# Substitutions in a minibinder against tRNA 2-thiouridine synthesizing protein B

The target was tRNA 2-thiouridine synthesizing protein B from Methylomarinovum.

Target sequence: MGVLHLLSQPPGPVWESLCPRLGDGDRVLLLGDGVYGLRHPLLGRLQDTGAGIAALAPDLVARGVEPPGAEAVRVIDYEEFVDLTVACMRILSW

Starting minibinder sequence: SEEREELLRRILAVMRRIIPKAESKFPPKRRHHGFMFFPVEKVFNSPVSVRKKLRFARKFLKEVEELREEYEDEDEELEELLEELEELIEELEQ

The predicted pose of the binder on its target:
Amino acid sequence: MGVLHLLSQPPGPVWESLCPRLGDGDRVLLLGDGVYGLRHPLLGRLQDTGAGIAALAPDLVARGVEPPGAEAVRVIDYEEFVDLTVACMRILSW
Amino acid sequence: SEEREELLRRILAVMRRIIPKAESKFPPKRRHHGFMFFPVEKVFNSPVSVRKKLRFARKFLKEVEELREEYEDEDEELEELLEELEELIEELEQ
């Protein structure tokens, strides 16, 4: 499994900087203020990279962000989050 | 148990001391490599099991050691913190 990118910044320059650096097998987890990206057009650019995209459910709830549709972005809990961090080769935060 | 909870608090405390040193020592060599930022607070304050918290802490330890190797770091204070972290993890695993 490749790099896990923790994206905690709301949509903006950091999102644009991340997209070209995503490699094959990389994953992006939206957490913290990054979950606001579920309502932002830049999500499409992130999806176009081919990277797997997930969002942390507790952070959605805390910010009142509606979960995406069933097939758009996977919503995960803390248990799945820990499993993902352990499974990836490296973890980078943005 | 109270002993296990205390060991978890100590593990978190050591990880908190490691993070700023690692961020200072291992900056991106090129623009936008991301920063090492482990969401230790989110994991340790979440309802996941002690076993999963330990797996996360071991992943954290491995990641910092890999960065030290990559950057040829020889900081003795950081090395001592990593040794303390590993000792605490081992104690709690018993």

Binding was never measured, and all structures and outcomes described here are computed predictions.

## The binder's second and third helices and their flanking loops

In round 1, Phe37Trp in the binder's second helix left predicted binding about the same. Phe37 had rested against target Ser93, whereas the tryptophan made a backbone hydrogen bond to it, and binder Glu63 lost its salt bridge to target Arg90. The larger ring offered no evident advantage, and the starting sequence remained the best design so far.

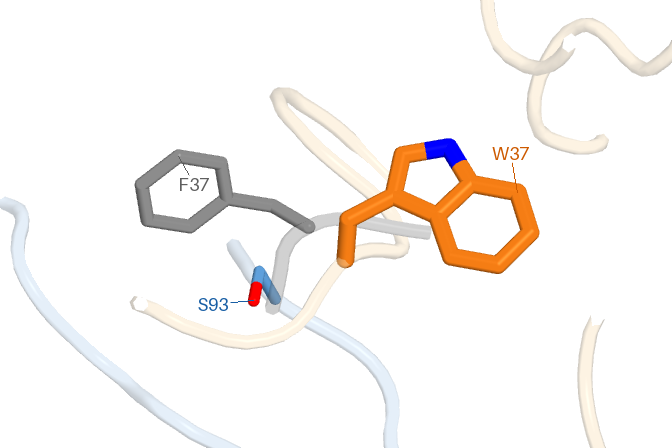
Phe37Trp is shown beside target Ser93, with the old side chain in gray, the new one in orange and the target in blue. Throughout, dashed lines are the polar contacts of just the one model drawn; the text goes by what most predictions agree on, which may be fewer bonds.

Round 2 tested Glu66Asn in the third helix, which was expected neither to help nor to hurt and was not kept. The shorter, neutral asparagine gave up a salt bridge with target Arg90 and found no stable partner, suggesting that this ion pair contributed little.

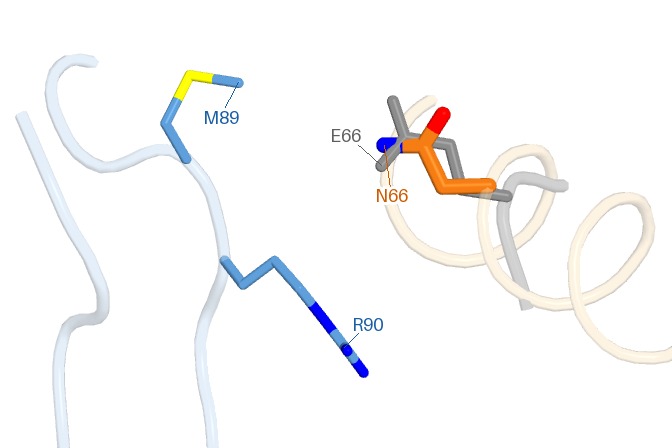
Glu66Asn is shown with target Met89 and Arg90.

With Val48Lys, in the loop between the second and third helices, the round 3 design was predicted to bind far worse and was discarded. Val48 had nestled against target Tyr78, Glu79 and Val82, and after the substitution the binder could not be placed reliably. A long, charged side chain probably suited this partly nonpolar patch poorly, despite the acidic residue nearby.

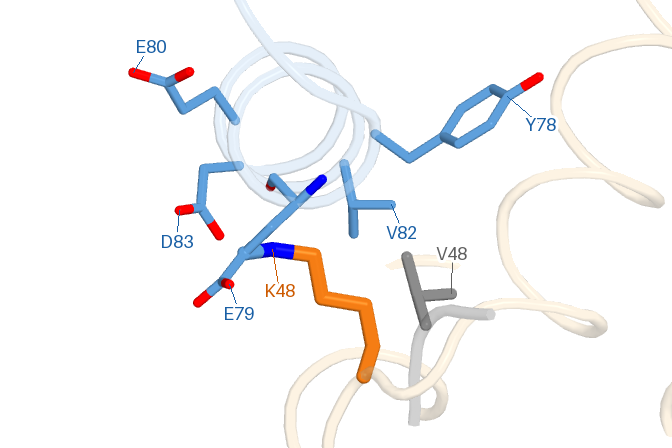
Val48Lys is shown with target Tyr78, Glu79, Glu80, Val82 and Asp83.

Round 4 combined Phe35Val, in the loop before the second helix, with Lys59Glu in the third helix, and the modelled interaction was essentially unchanged. Val35 preserved the main-chain hydrogen bond with target Ser93, a type of bond that needs no particular side chain. Glu59 still touched target Val86 but lost the lysine's contact with Thr85 and its hydrogen bonds to the backbone of Cys88 and Met89. Among other shifts, binder Phe37 gained a backbone hydrogen bond with target Ile91, which may have offset the losses. Neither substitution was retained.

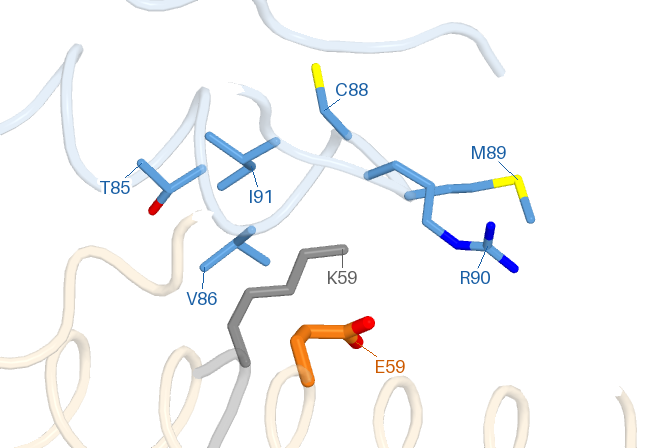
Lys59Glu is shown with target Thr85, Val86 and Cys88 through Ile91.

Ser46Asp, in the loop after the second helix, and Glu63Ala, in the third, were paired in round 5 and made the design far less likely to bind, by the model. Ser46 had lain against target Tyr78, and Glu63 had formed a salt bridge with target Arg90. The variant had no dependable bound arrangement and was dropped. Placing a carboxylate against an aromatic ring may have been costly, but the two effects could not be separated.

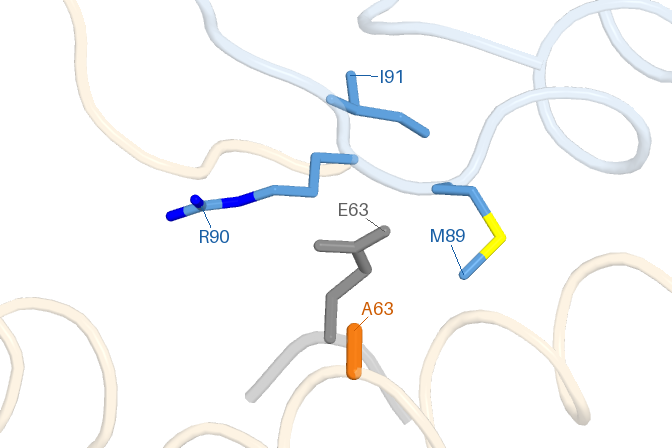
Glu63Ala is shown with target Met89, Arg90 and Ile91.

In round 6, Leu67Ile in the third helix performed on a par with the starting design in silico and was set aside. Leucine had only grazed target Arg90, and isoleucine made no persistent contact, consistent with a conservative change at the rim. Binder Phe56 picked up a contact with target Val82, without apparent benefit.

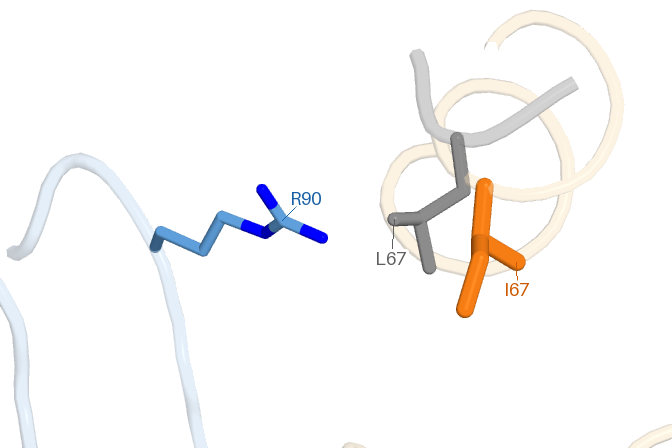
Leu67Ile is shown with target Arg90.

Round 7 introduced Phe37Met in the second helix and Glu70Lys in the third, with little effect on predicted binding. Met37 no longer leaned on target Ser93, and the charge reversal at position 70 removed a salt bridge with target Arg90. Binder Glu63 also disengaged from that arginine, and binder Phe35 lost its backbone bond to target Ser93. These contacts appeared dispensable in the starting design, which stayed the best so far.

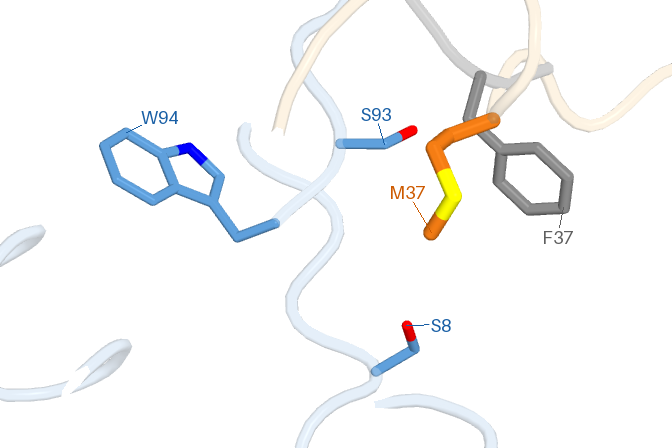
Phe37Met is shown with target Ser8, Ser93 and Trp94.

Glu66Gln, in round 8, left the design about as likely to bind, by the model, and was not adopted. Glutamine kept the length of glutamate without its charge, and merely brushed target Met89 and Arg90, while binder Val48 lost contact with target Val82. As with asparagine, the salt bridge from this third-helix position seemed unnecessary.

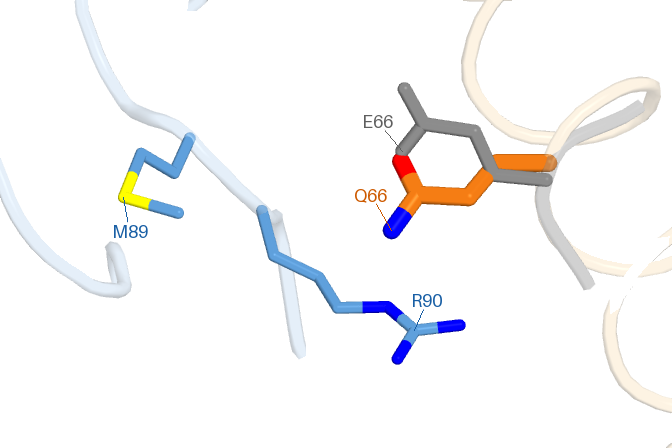
Glu66Gln is shown with target Met89 and Arg90.

## The loops and helix facing target Arg21, Tyr78 and the strands

Round 9 placed Arg31Pro in the loop after the first helix, and the modelled interaction became neither stronger nor weaker. A marginal contact between binder Arg31 and target Arg21 gave way to a hydrogen bond from the proline backbone. Any benefit may have been cancelled as binder Pro39 and Lys42 lost their contacts with target Leu6 and Leu31, respectively. Arginine was retained.

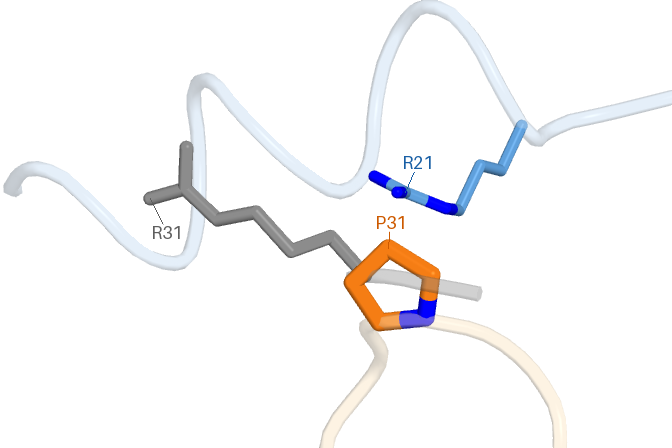
Arg31Pro is shown with target Arg21.

In round 10, Phe37Asn in the second helix and Val48His in the following loop greatly underperformed in silico and were rejected. The original residues had met target Ser93 and the Tyr78, Glu79 and Val82 patch, respectively, but the variant's position on the target was too uncertain to assign contacts. Position 37 had tolerated other changes and position 48 had not, so the bulkier, more polar histidine was the likelier cause, although it was not tested alone.

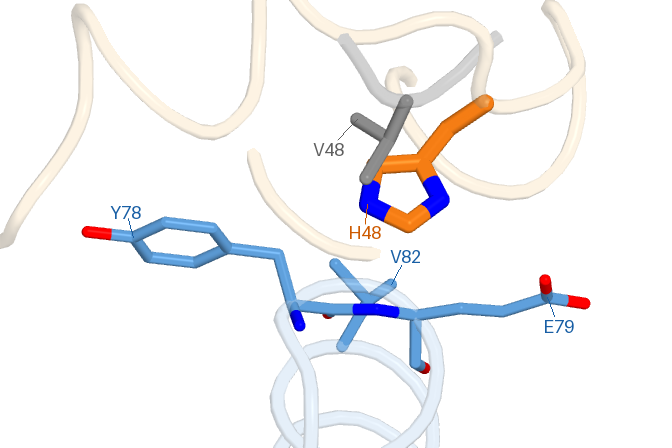
Val48His is shown with target Tyr78, Glu79 and Val82.

Round 11 joined His33Glu, in the loop after the first helix, with Pro39Trp in the second helix. The variant was predicted to bind better and became the best design so far. Pro39 had touched target Leu6 and Phe81; tryptophan kept both, reached target Ser8 and Leu31, and hydrogen bonded to target Ser93. Its broad ring and polar NH plausibly matched this nonpolar surface bordered by serines.

Where His33 had only skimmed target Arg21 and Trp94, Glu33 settled against Leu92 and Trp94. The backbone bond to target Ser93 moved from binder Phe35 to Gly34, and binder His32 and Met36 engaged target Val14 and Ile91, respectively. Both substitutions added contacts, so neither could be given sole credit.

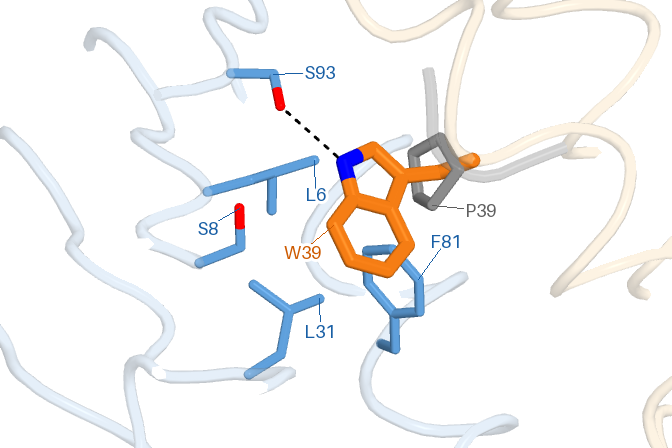
Pro39Trp is shown with target Leu6, Ser8, Leu31, Phe81 and Ser93.

## The target helix from Tyr78 to Val86

Val43Thr in the second helix and Glu70Tyr in the third, tested in round 12, were expected to hurt substantially and were not carried forward. Val43 had pressed against target Phe81, whereas threonine made only glancing contact with Phe81 and Val82. Tyr70 lost the salt bridge to target Arg90. Because that bridge had been expendable in round 7, a hydroxyl in a nonpolar contact was the more plausible problem, though the substitutions were not separated and the background had changed.

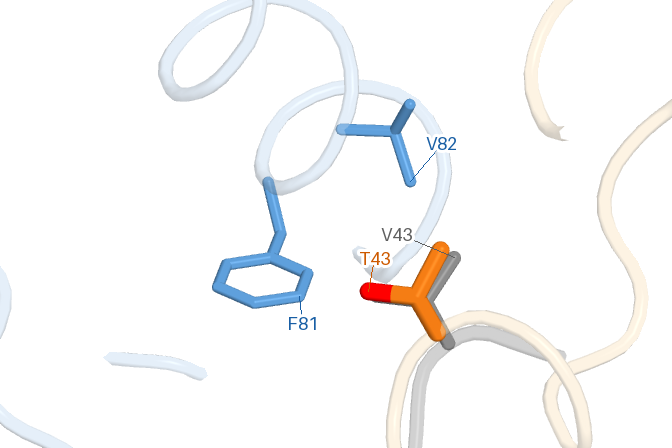
Val43Thr is shown with target Phe81 and Val82.

Round 13 made Lys52Arg in the third helix, and the modelled interaction got weaker, so lysine stayed. Both residues lay against target Glu79 and Val82 and formed salt bridges with target Glu79 and Asp83. The local contacts therefore did not explain the result. Elsewhere, binder Glu70 lost its bridge to target Arg90, but this was of uncertain importance.

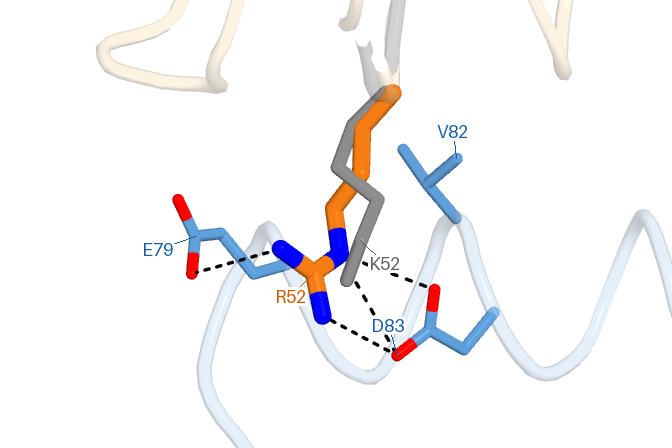
Lys52Arg is shown with target Glu79, Val82 and Asp83.

In round 14, Ser46Phe in the loop after the second helix outperformed the best design so far in silico and was carried forward alongside His33Glu and Pro39Trp. Serine had contacted only target Tyr78, while phenylalanine spanned Tyr78 and Phe81. Binder Pro47 also came against target Tyr78, although binder Ser49 lost a backbone hydrogen bond to target Glu79. The ring probably covered this aromatic patch more fully than a small polar side chain could, a reading also compatible with the result for aspartate in round 5.

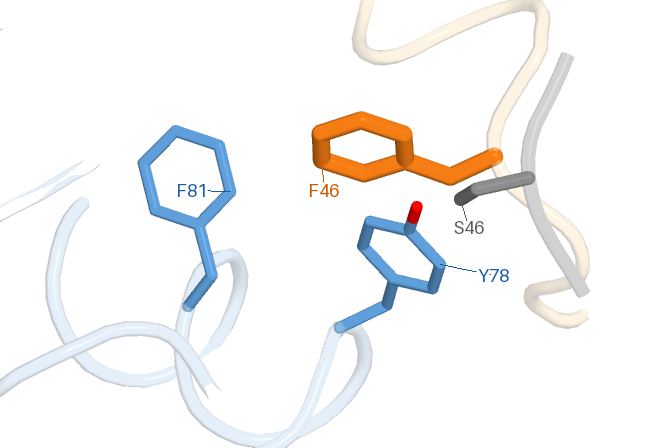
Ser46Phe is shown with target Tyr78 and Phe81.

## The target strand from Arg90 to Trp94

Leu67Phe, a third-helix substitution in round 15, was predicted to bind worse than the round 14 design and was not kept. The ring turned a slight contact with target Arg90 into a fuller one, and binder Glu63 regained its salt bridge to that residue. These gains did not account for the decline. Since isoleucine had been tolerated here, the larger ring may have fitted less well within the binder itself.

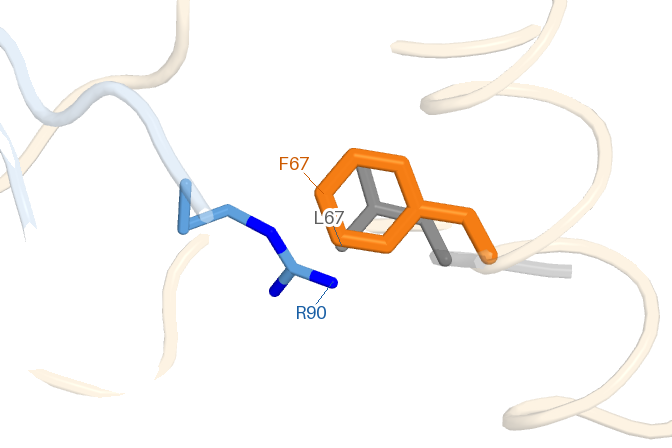
Leu67Phe is shown with target Arg90.

Round 16 coupled Glu23Gln in the first helix with Glu63Asn in the third, and the modelled interaction became much weaker. Position 23 had no lasting target contact before or after, and Asn63 lost the glutamate's faint contacts with target Met89, Arg90 and Ile91. Binder His32 shifted from target Val14 to Leu92 and Ser93, and binder Arg30 left target Arg21 for the similarly charged Arg90. An indirect disturbance of this loop was thus possible, but could not be assigned to either substitution. Both were dropped.

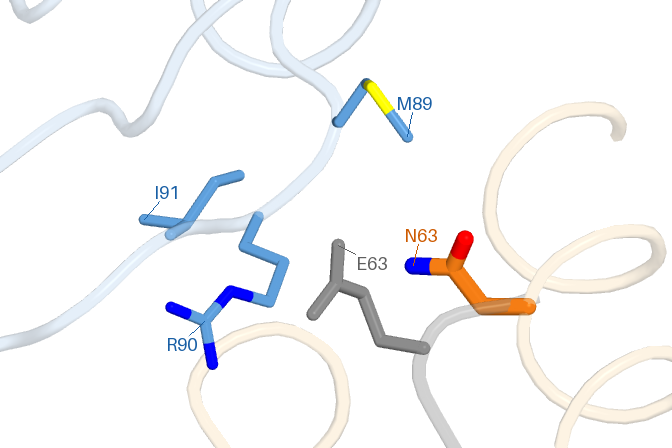
Glu63Asn is shown with target Met89, Arg90 and Ile91.

In round 17, Gly34Lys in the loop before the second helix made no appreciable difference to predicted binding, and glycine was retained. Lysine preserved the backbone hydrogen bond with target Ser93 and added packing against it, while binder Glu63 paired with target Arg90. This position seemed to act mainly through its backbone.

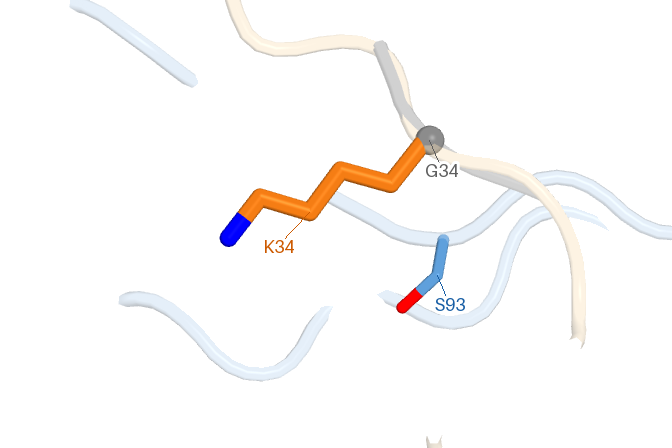
Gly34Lys is shown with target Ser93.

Met36Asp, in the same loop, made the round 18 design far less likely to bind, by the model, and was rejected. Methionine had lain on target Ile91. Aspartate instead formed a main-chain hydrogen bond with that residue and hydrogen bonds to target Ser93, while binder Arg30, His32 and Glu33 lost their packing against target Arg21, Val14 and Leu92, respectively. The new polar bonds apparently could not repay the lost packing and the cost of removing water from a carboxylate.

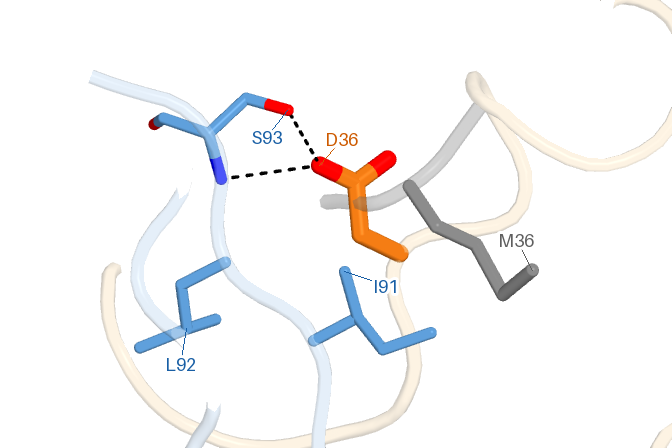
Met36Asp is shown with target Ile91, Leu92 and Ser93.

## The interface as a whole

The best design overall came from round 14 and carried His33Glu, Pro39Trp and Ser46Phe. It was predicted to bind far better than the starting design, and its interface was modelled with confidence.

Final sequence: SEEREELLRRILAVMRRIIPKAESKFPPKRRHEGFMFFWVEKVFNFPVSVRKKLRFARKFLKEVEELREEYEDEDEELEELLEELEELIEELEQ

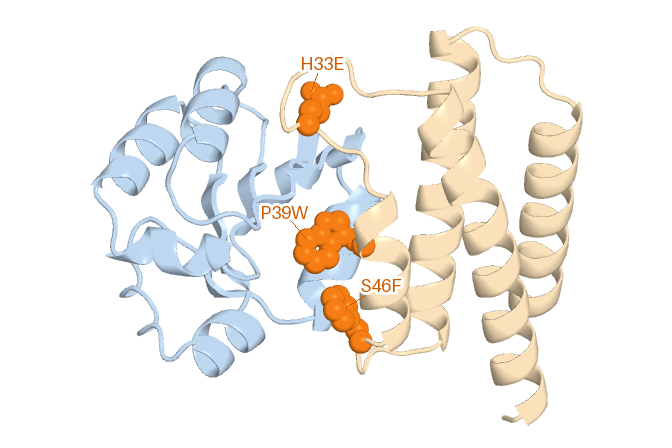
The whole final complex is shown with the target in pale blue, the binder in pale orange and the side chains that differ from the start as orange spheres.

The predictions favored nonpolar coverage of target Tyr78, Phe81 and the adjoining Leu6 and Leu31. On the binder, this meant an aromatic ring at position 46, compact hydrophobic residues at 43 and 48, and tryptophan at 39, whose benefit was seen only together with Glu33. Along the target's terminal strand, the favored binder placed Met36 on Ile91, Glu33 against Leu92 and Trp94, and the backbone of position 34 beside Ser93. Lysine was preferred to arginine at binder position 52, opposite target Glu79 and Asp83.

The predictions disfavored aspartate at binder position 36, lysine at 48 and phenylalanine at 67. Paired substitutions also argued, less directly, against a more polar residue at 43 or 48, an acid at 46, and replacing Glu63. Salt bridges to target Arg90 were often dispensable, and extra hydrogen bonds were a poor trade where they displaced hydrophobic packing.